Student: The target is a DUF427 domain-containing protein from Cuniculiplasma. What is its binding site like?

Tutor: It is a hydrophobic patch, assembled from strands, loops and helical segments, with charged residues around it. All structures here are computed, and each effect on binding is a model's judgment of the interface, not a measurement.

Student: Here is the target sequence: MERTVIDYNKNDHKITVKTIDKHIKIISDGVVIVETDDALMLSEQGHGDTVYIPVRDAKLKYFKESSTKSTCPYKGTADYYSLNINGKEKKDAVWRYIKPSLDFIPIKDYMAFDPNSIERIEL

And the starting minibinder, 84 residues long: DEEYRRALAAYEREAAELREEWLREAESPEGRAFLRENLALYERAARTIKEANPRQPLLALYAEVMAEGLREVLYEVTGEVIPQ

A model of the two together, with the target as the first chain:
């Protein structure tokens, strides 16, 4: 059953976050780097949809911390990670909001993926 | 279980570091209202994540710890038990 976790609608800007009630695998360079039943889909006005997965469901050995940061006026500052699989790097392909703004606390322990860097399979 | 205990300890430390600031904020009626609004946000976050992802209680833990810290501060200043 789909559930809404965040329904943000302020300052003429809309962001919703909803459960994906499916088993999700995320694959990069032929390797499964995430497998979860607990994924969320973030839909932001003016942007494509972005999948968020619990950090603990990621195989962290494939993730390398990056010094890159970006700031969203609504969600807060994003910290980035690069994917490193068998010596191949996809720089800043992953991000998370470690200290999100209060309206976005529900995504604190999730991470998001650049869709151009991964394949997502729903089962 | 060890991951849960480590996260709990880290979040409790963060709440403890914020406690002095929360106590200062609670000195005025406006500050107490602000803290109650923040408390409501943390309580809603914990509830929605537990309902959405019941298999991973760790995901709601931060919000739960912050809510508890705020309830303790508001009780200390006002003497009122804050309903959950």
């Amino acid at each position: 059953m789909e559930r809404t976790v965040i329904d943000y609608n302020k300052n003429d800007h809309k962001i919703t976050v909803k459960t994906i009630d499916k088993h999700i695998k995320i694959i990069s360079d032929g390797v499964v780097i995430v497998e979860t039943d607990d994924a969320l889909m973030l839909s932001e006005q003016g942007h494509g949809d972005t999948v968020y997965i619990p950090v603990r469901d990621a195989k962290l050995k494939y993730f390398k911390e990056s010094s890159t940061k970006s700031t969203c006026p609504y969600k807060g500052t994003a910290d980035y990670y690069s994917l490193n699989i068998n010596g191949k790097e996809k720089k800043d392909a992953v991000w998370r909001y470690i200290k999100p703004s209060l309206d976005f606390i529900p995504i604190k322990d999730y991470m998001a993926f650049d869709p151009n860097s991964i394949e997502r399979i729903e089962l | 279980d060890e991951e849960y205990r480590r996260a709990l300890a880290a979040y409790e430390r963060e709440a403890a570091e914020l406690r002095e600031e929360w106590l200062r904020e609670a000195e005025s009626p406006e500050g107490r209202a602000f803290l109650r609004e923040n408390l409501a946000l943390y309580e809603r976050a914990a509830r929605t994540i537990k309902e959405a992802n019941p298999r991973q209680p760790l995901l709601a833990l931060y919000a739960e710890v912050m809510a508890e810290g705020l309830r303790e501060v508001l009780y200390e200043v006002t003497g009122e038990v804050i309903p959950q």

Binder A45, in helix 2, rests against target I105 and P106. True or false: A45L would outperform the starting design.

Tutor: False, it is predicted to underperform badly, with no reliable binding pose. Leucine probably needs more room than this close approach allows.

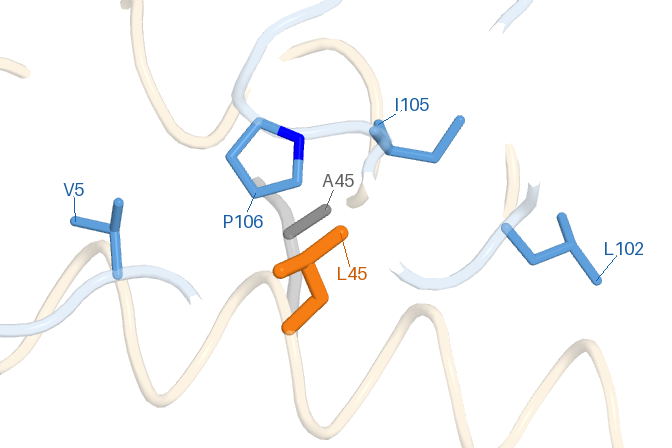
A45L beside target V5, L102, I105 and P106, with the old side chain gray, the new one orange and target residues blue. In every panel, a dashed line is a polar contact in that particular model; a bond that most other predictions lack is treated as absent in the text.

Student: Binder E3 pairs with target R56, Y11 contacts target K108 and D109, Y42 covers target L102 and I105, and Q56 hydrogen-bonds to target D38 and D57. Can E3D+Y11F+Y42K+Q56G be regarded as beneficial?

Tutor: No, it is predicted to be very detrimental. The binder's placement becomes uncertain, perhaps because aromatic packing and polar links are disturbed together.

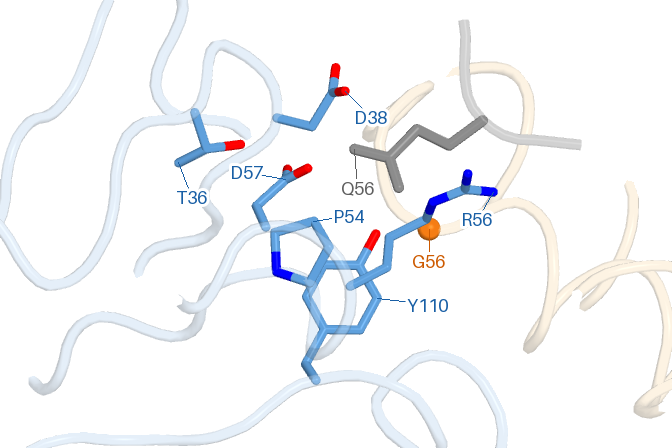
Q56G, overlaid on the earlier pose, near target D38, P54 and D57.

Student: Binder E51, in helix 2, makes a backbone hydrogen bond with target R3. Quick check on E51R: gain, loss, or wash?

Tutor: A predicted wash, so the parent sequence, our best so far, stays. The arginine lies against target R3, and binder T48 picks up target V5, but repulsion between the arginines may offset that packing.

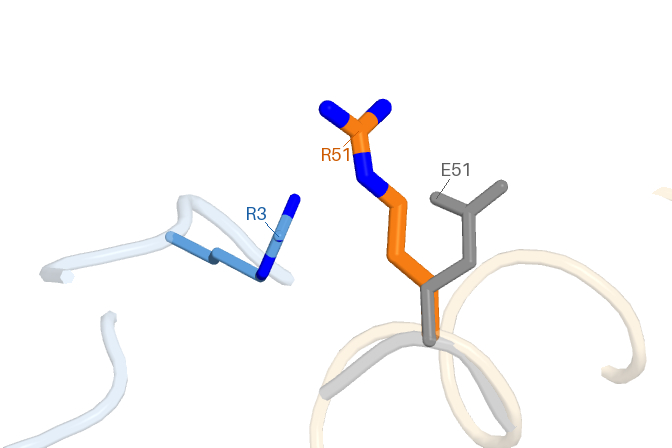
E51R beside target R3.

Student: Binder L59, in helix 3, sits on target P54, D109 and Y110. Is L59I an upgrade?

Tutor: Yes, a predicted upgrade, and it enters the parent sequence. Isoleucine meets target I105, P106, K108 and Y110, so its branching may suit this patch. Binder T48 and N53 gain contact with target V5, while some contacts lapse, including binder Y11's hydrogen bond to target D109.

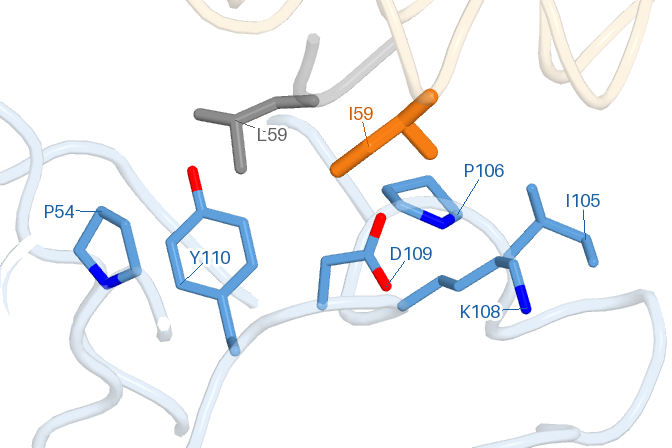
L59I among target P54, I105, P106, K108, D109 and Y110.

Student: Binder A52 ends helix 2 against target R3. Weaker or stronger with A52L?

Tutor: Much weaker, by prediction. Leucine still touches only target R3, and binder R55 loses its hydrogen bond to the backbone of target D37. The bulk may nudge the loop, though the contacts hardly explain so large a drop.

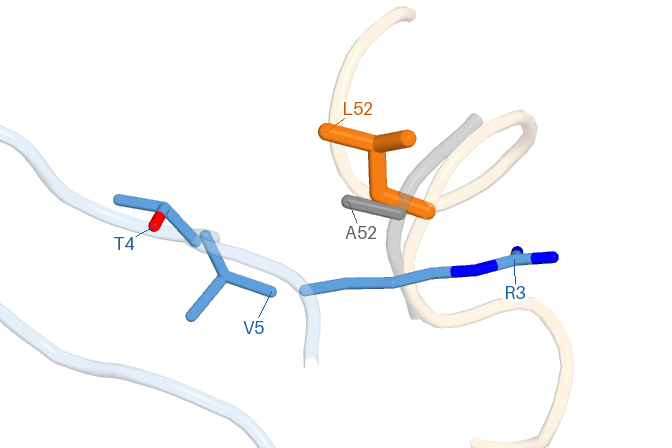
A52L beside target R3, T4 and V5.

Student: Binder A45 touches target I105, which A63 only grazes. Binder T48 and N53 meet target V5, and N53 hydrogen-bonds to target Y110. True or false: A45N+T48D+N53L+A63S would outperform the parent sequence.

Tutor: False, it is expected to fall far short. L53 and S63 keep their respective contacts with target V5 and I105, and N45 bonds to target L102's backbone. However, D48 has no steady partner and binder Y42 leaves target I105. The added polarity probably suits this hydrophobic surface poorly.

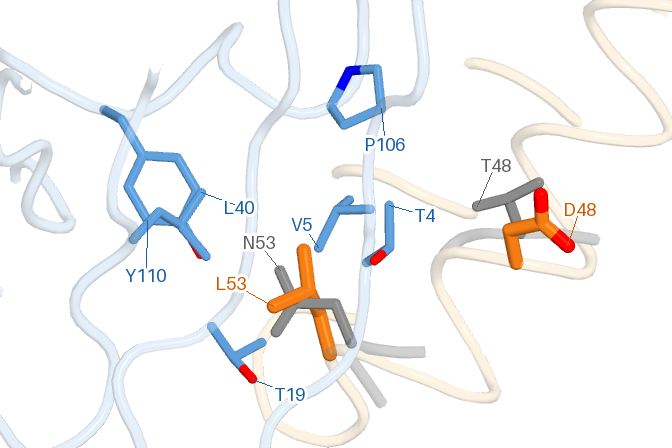
N53L and T48D near target V5, L40, P106 and Y110.

Student: Binder Y11, in helix 1, now just brushes target D109. Is Y11F beneficial?

Tutor: No, it is computed to be highly detrimental, leaving no dependable pose. Only a hydroxyl is removed, and that faint contact doesn't explain the result.

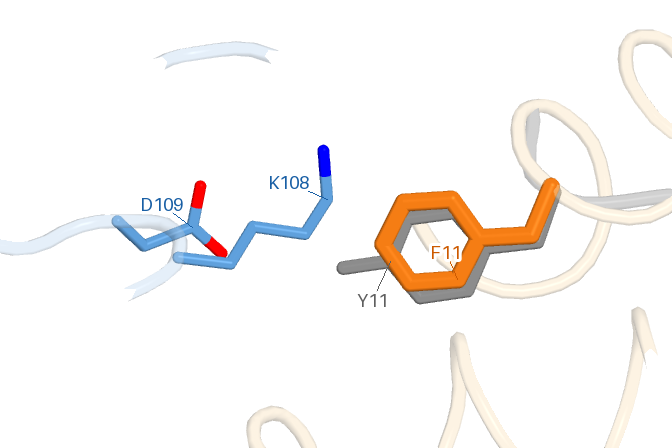
Y11F, overlaid on the earlier pose, near target K108 and D109.

Student: Along binder helix 2, N38 touches target L102, I49 touches target P106, and E51 and A52 meet target R3. N38S+I49E+E51D+A52G: gain, loss, or wash?

Tutor: A large predicted loss, with no convincing complex. A charge against the proline may be costly, and glycine may loosen the helix, but the effects can't be separated.

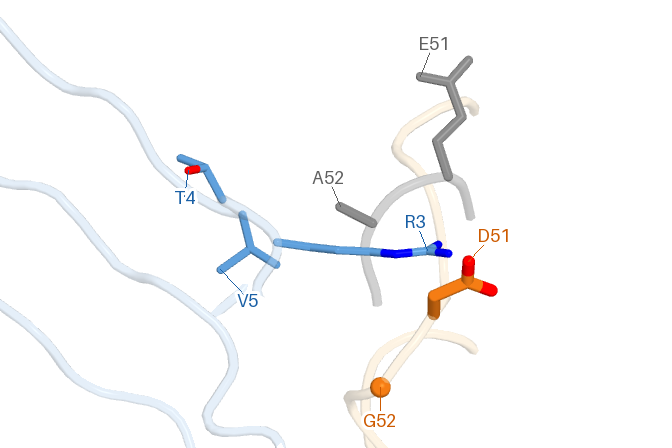
A52G and E51D, overlaid on the earlier pose, near target R3, T4 and V5.

Student: Binder Y62, in helix 3, lies across target I105 and K108. Is Y62N an upgrade?

Tutor: No, a steep downgrade in the prediction, and the docking becomes uncertain. Asparagine is probably too short and polar to replace a ring covering isoleucine and lysine's hydrocarbon stem.

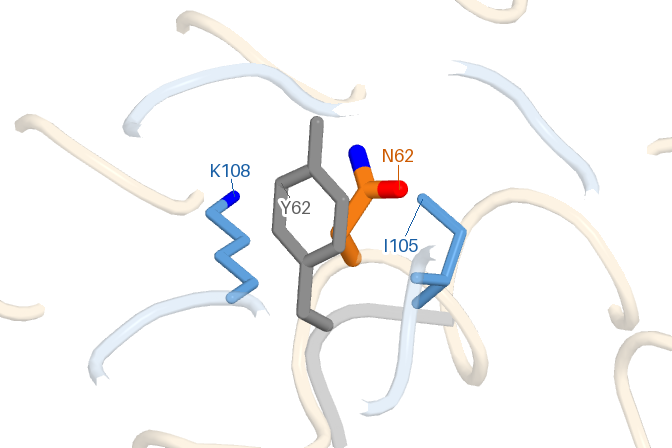
Y62N beside target I105 and K108.

Student: Binder loop residue N53 touches target V5 and hydrogen-bonds to target Y110. Weaker or stronger with N53L alone?

Tutor: Much stronger, as modelled, and it joins the parent sequence. Leucine gives up the hydrogen bond and stays on target V5, while binder I59 slips off target P106. This spot seems to favor a nonpolar side chain. The earlier variant containing N53L therefore probably suffers from its other mutations.

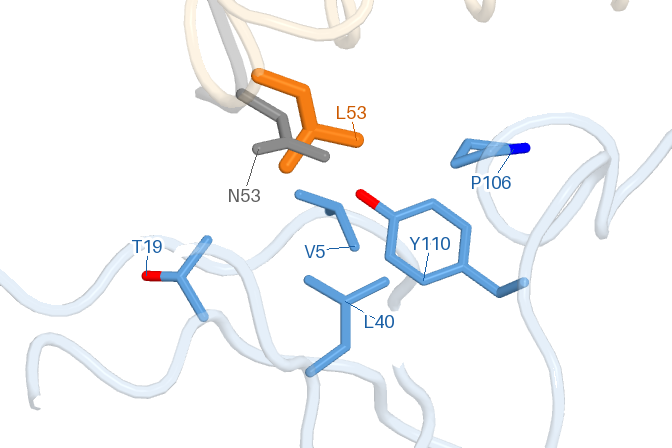
N53L among target V5, T19, L40, P106 and Y110.

Student: Binder A63, in helix 3, scarcely reaches target I105. True or false: A63Q would outperform the parent sequence.

Tutor: False, it is predicted to do far worse, without a settled pose. Glutamine may crowd the interface or the binder's own helices, though the slight contact offers little evidence.

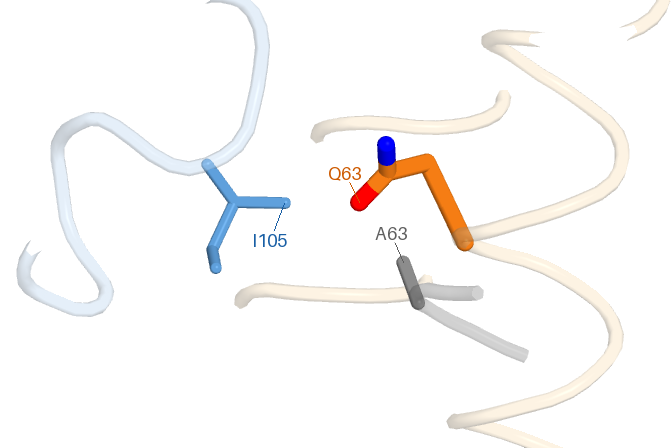
A63Q beside target I105.

Student: Binder E12 has no steady target partner, A52 touches target R3, Q56 hydrogen-bonds to target R56 and Y110, and I59 meets target I105, K108 and Y110. Can E12L+A52L+Q56E+I59L be regarded as beneficial?

Tutor: Yes, it is predicted to be beneficial, and all four mutations carry forward. L12 still lacks a partner, L52 spans target R3 and V5, and L59 rests on target P106 and K108. E56 forms a salt bridge with target R56, despite the like charge of target D109 nearby. Binder E51 also pairs with target R3, L53 reaches target Y110, and L41 reaches target D103.

The salt bridges and wider packing plausibly help, but no single mutation earns the credit. Context seems to matter, since A52L alone fares badly in an earlier parent sequence and I59L reverses an earlier gain.

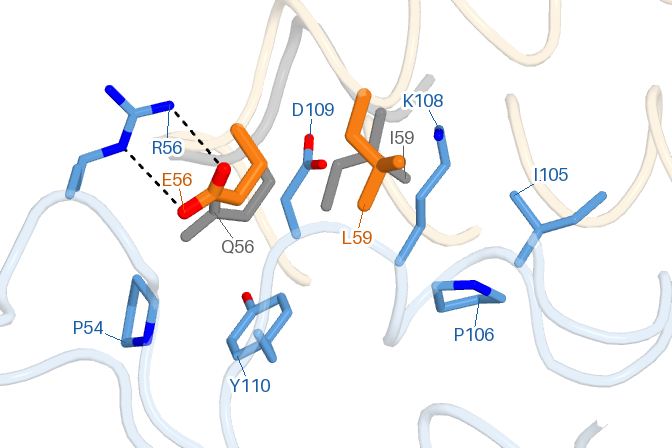
I59L and Q56E near target R56, P106, K108, D109 and Y110.

Student: Binder loop residue R55 forms a salt bridge with target D38. Quick check on R55K: gain, loss, or wash?

Tutor: A computed wash, so R55 stays. Lysine keeps the bridge and adds packing and a backbone hydrogen bond with target R56. Either positive side chain seems adequate.

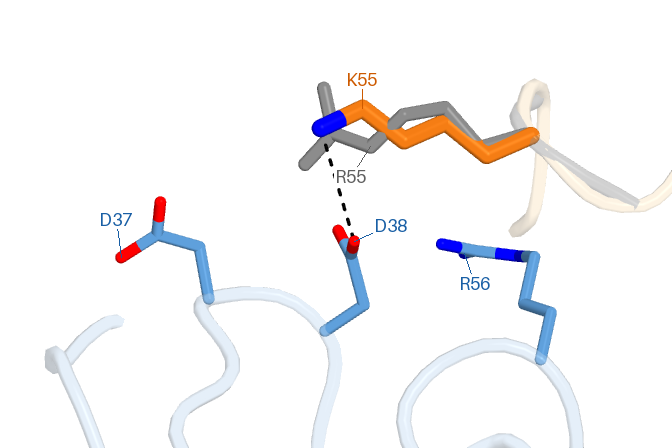
R55K beside target D37, D38 and R56.

Student: Binder N38 touches target L102, E51 and E56 pair with target R3 and R56 respectively, and Y62 leans on target K108. Is N38R+E51D+E56R+Y62K an upgrade?

Tutor: No, a major predicted downgrade, with no trustworthy pose. New positive charges facing target R56 and K108 may be repelled, and losing the ring echoes Y62N.

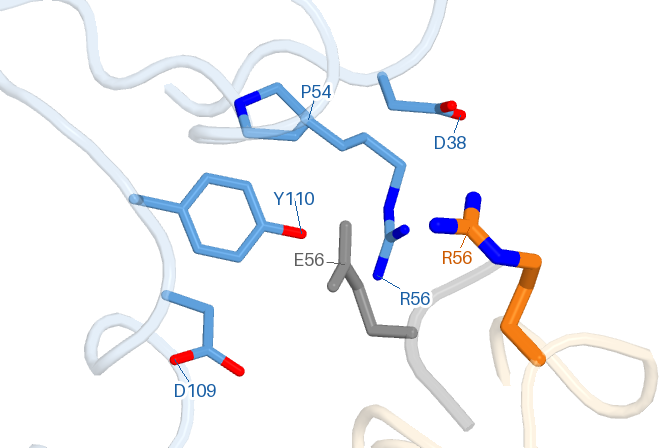
Binder E56R, overlaid on the earlier pose, near target D38, R56, D109 and Y110.

Student: Binder E14 grazes target K99, I49 sits on target P106, L53 covers target V5 and Y110, and R55 pairs with target D38. Weaker or stronger with E14N+I49M+L53V+R55K?

Tutor: Far weaker in the prediction, and the binder finds no clear placement. R55K is tolerated alone, so suspicion falls on the others. Valine may lack leucine's reach, and methionine may fit the proline less well.

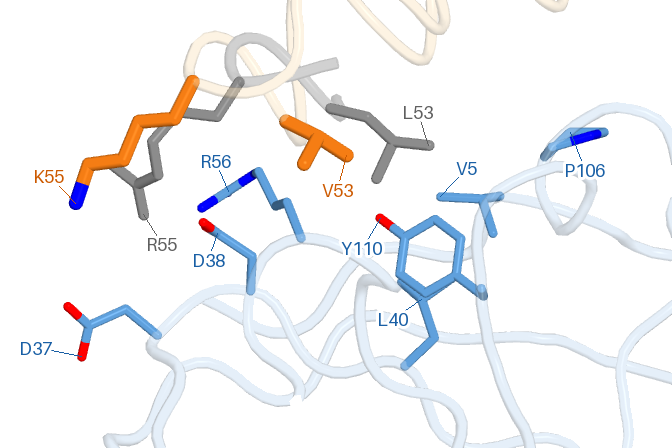
L53V and R55K near target V5, D38, R56 and Y110.

Student: Binder L41 touches target L102 and D103, R55 pairs with target D38, L59 meets target P106 and K108, and Y62 shares that lysine. True or false: L41F+R55K+L59V+Y62R would outperform the parent sequence.

Tutor: False, it is expected to underperform severely, and its pose is unresolved. Arginine beside target K108 is a plausible cause, as is reshaping two leucine contacts at once.

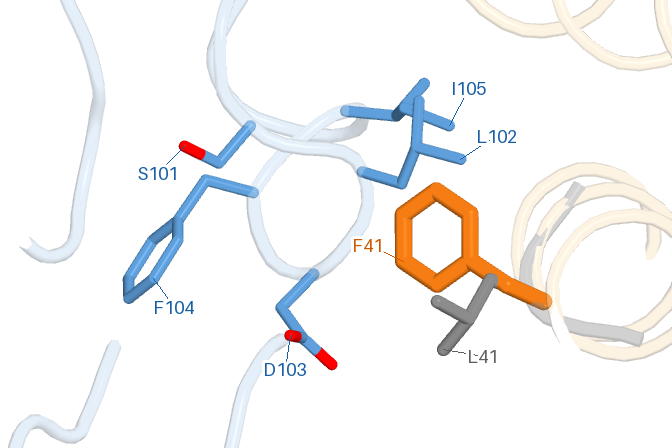
L41F, overlaid on the earlier pose, near target L102, D103 and I105.

Student: Binder E14 skims target K99, Y42 covers target L102 and I105, L52 lies on target R3 and V5, and R55 pairs with target D38. Is E14Q+Y42M+L52E+R55K beneficial?

Tutor: No, it is predicted to be strongly detrimental, with no well-defined complex. Removing the ring and putting a charge beside target V5 could both erode hydrophobic packing.

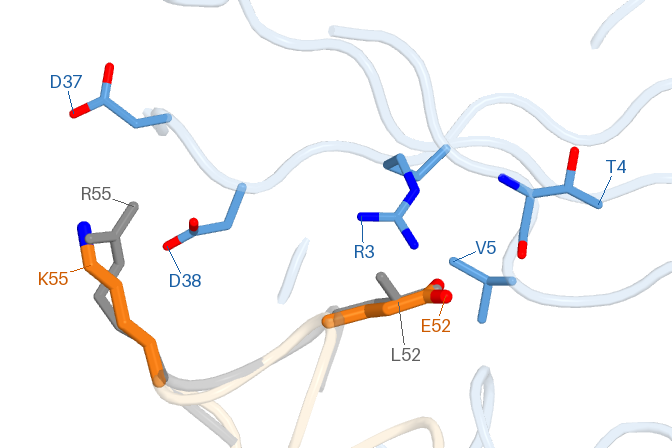
L52E and R55K, overlaid on the earlier pose, near target R3, V5 and D38.

Student: Which design comes out best overall?

Tutor: The one carrying E12L+A52L+N53L+Q56E, with position 59 back at leucine. Its interface is modelled with confidence, and its predicted binding is far better than the starting design's.

Its sequence is: DEEYRRALAAYLREAAELREEWLREAESPEGRAFLRENLALYERAARTIKELLPREPLLALYAEVMAEGLREVLYEVTGEVIPQ

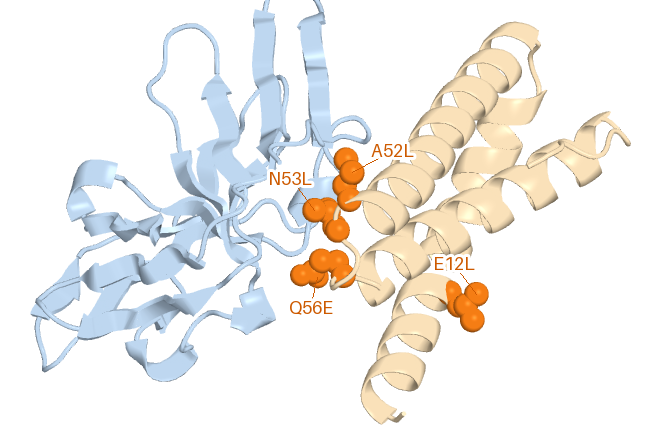
The whole final complex, with the target pale blue, the binder pale orange and side chains that differ from the start as orange spheres.

Student: So what does this target want from a binder?

Tutor: The predictions favor closely fitted, largely nonpolar cover over target V5, L102, I105, P106 and Y110. Binder helix 2 supplies L41, Y42, a small A45, T48, I49 and L52, while helix 3 sets L59 and the Y62 ring against target K108. Leucine at binder position 53 gives the clearest single gain. The value of L52, and the choice of leucine or isoleucine at 59, seem to depend on their neighbors.

Around the rim, they favor complementary charges: binder E51 and E56 facing target R3 and R56, and arginine or lysine at binder position 55 facing target D38.

They disfavor enlarging binder A45 to leucine or A63 to glutamine, removing Y11's hydroxyl, and giving up Y62's ring. Charges on the hydrophobic patch and positive groups facing the target's basic residues also look best avoided, though that evidence comes mainly from combined mutations, and E51R alone is tolerated.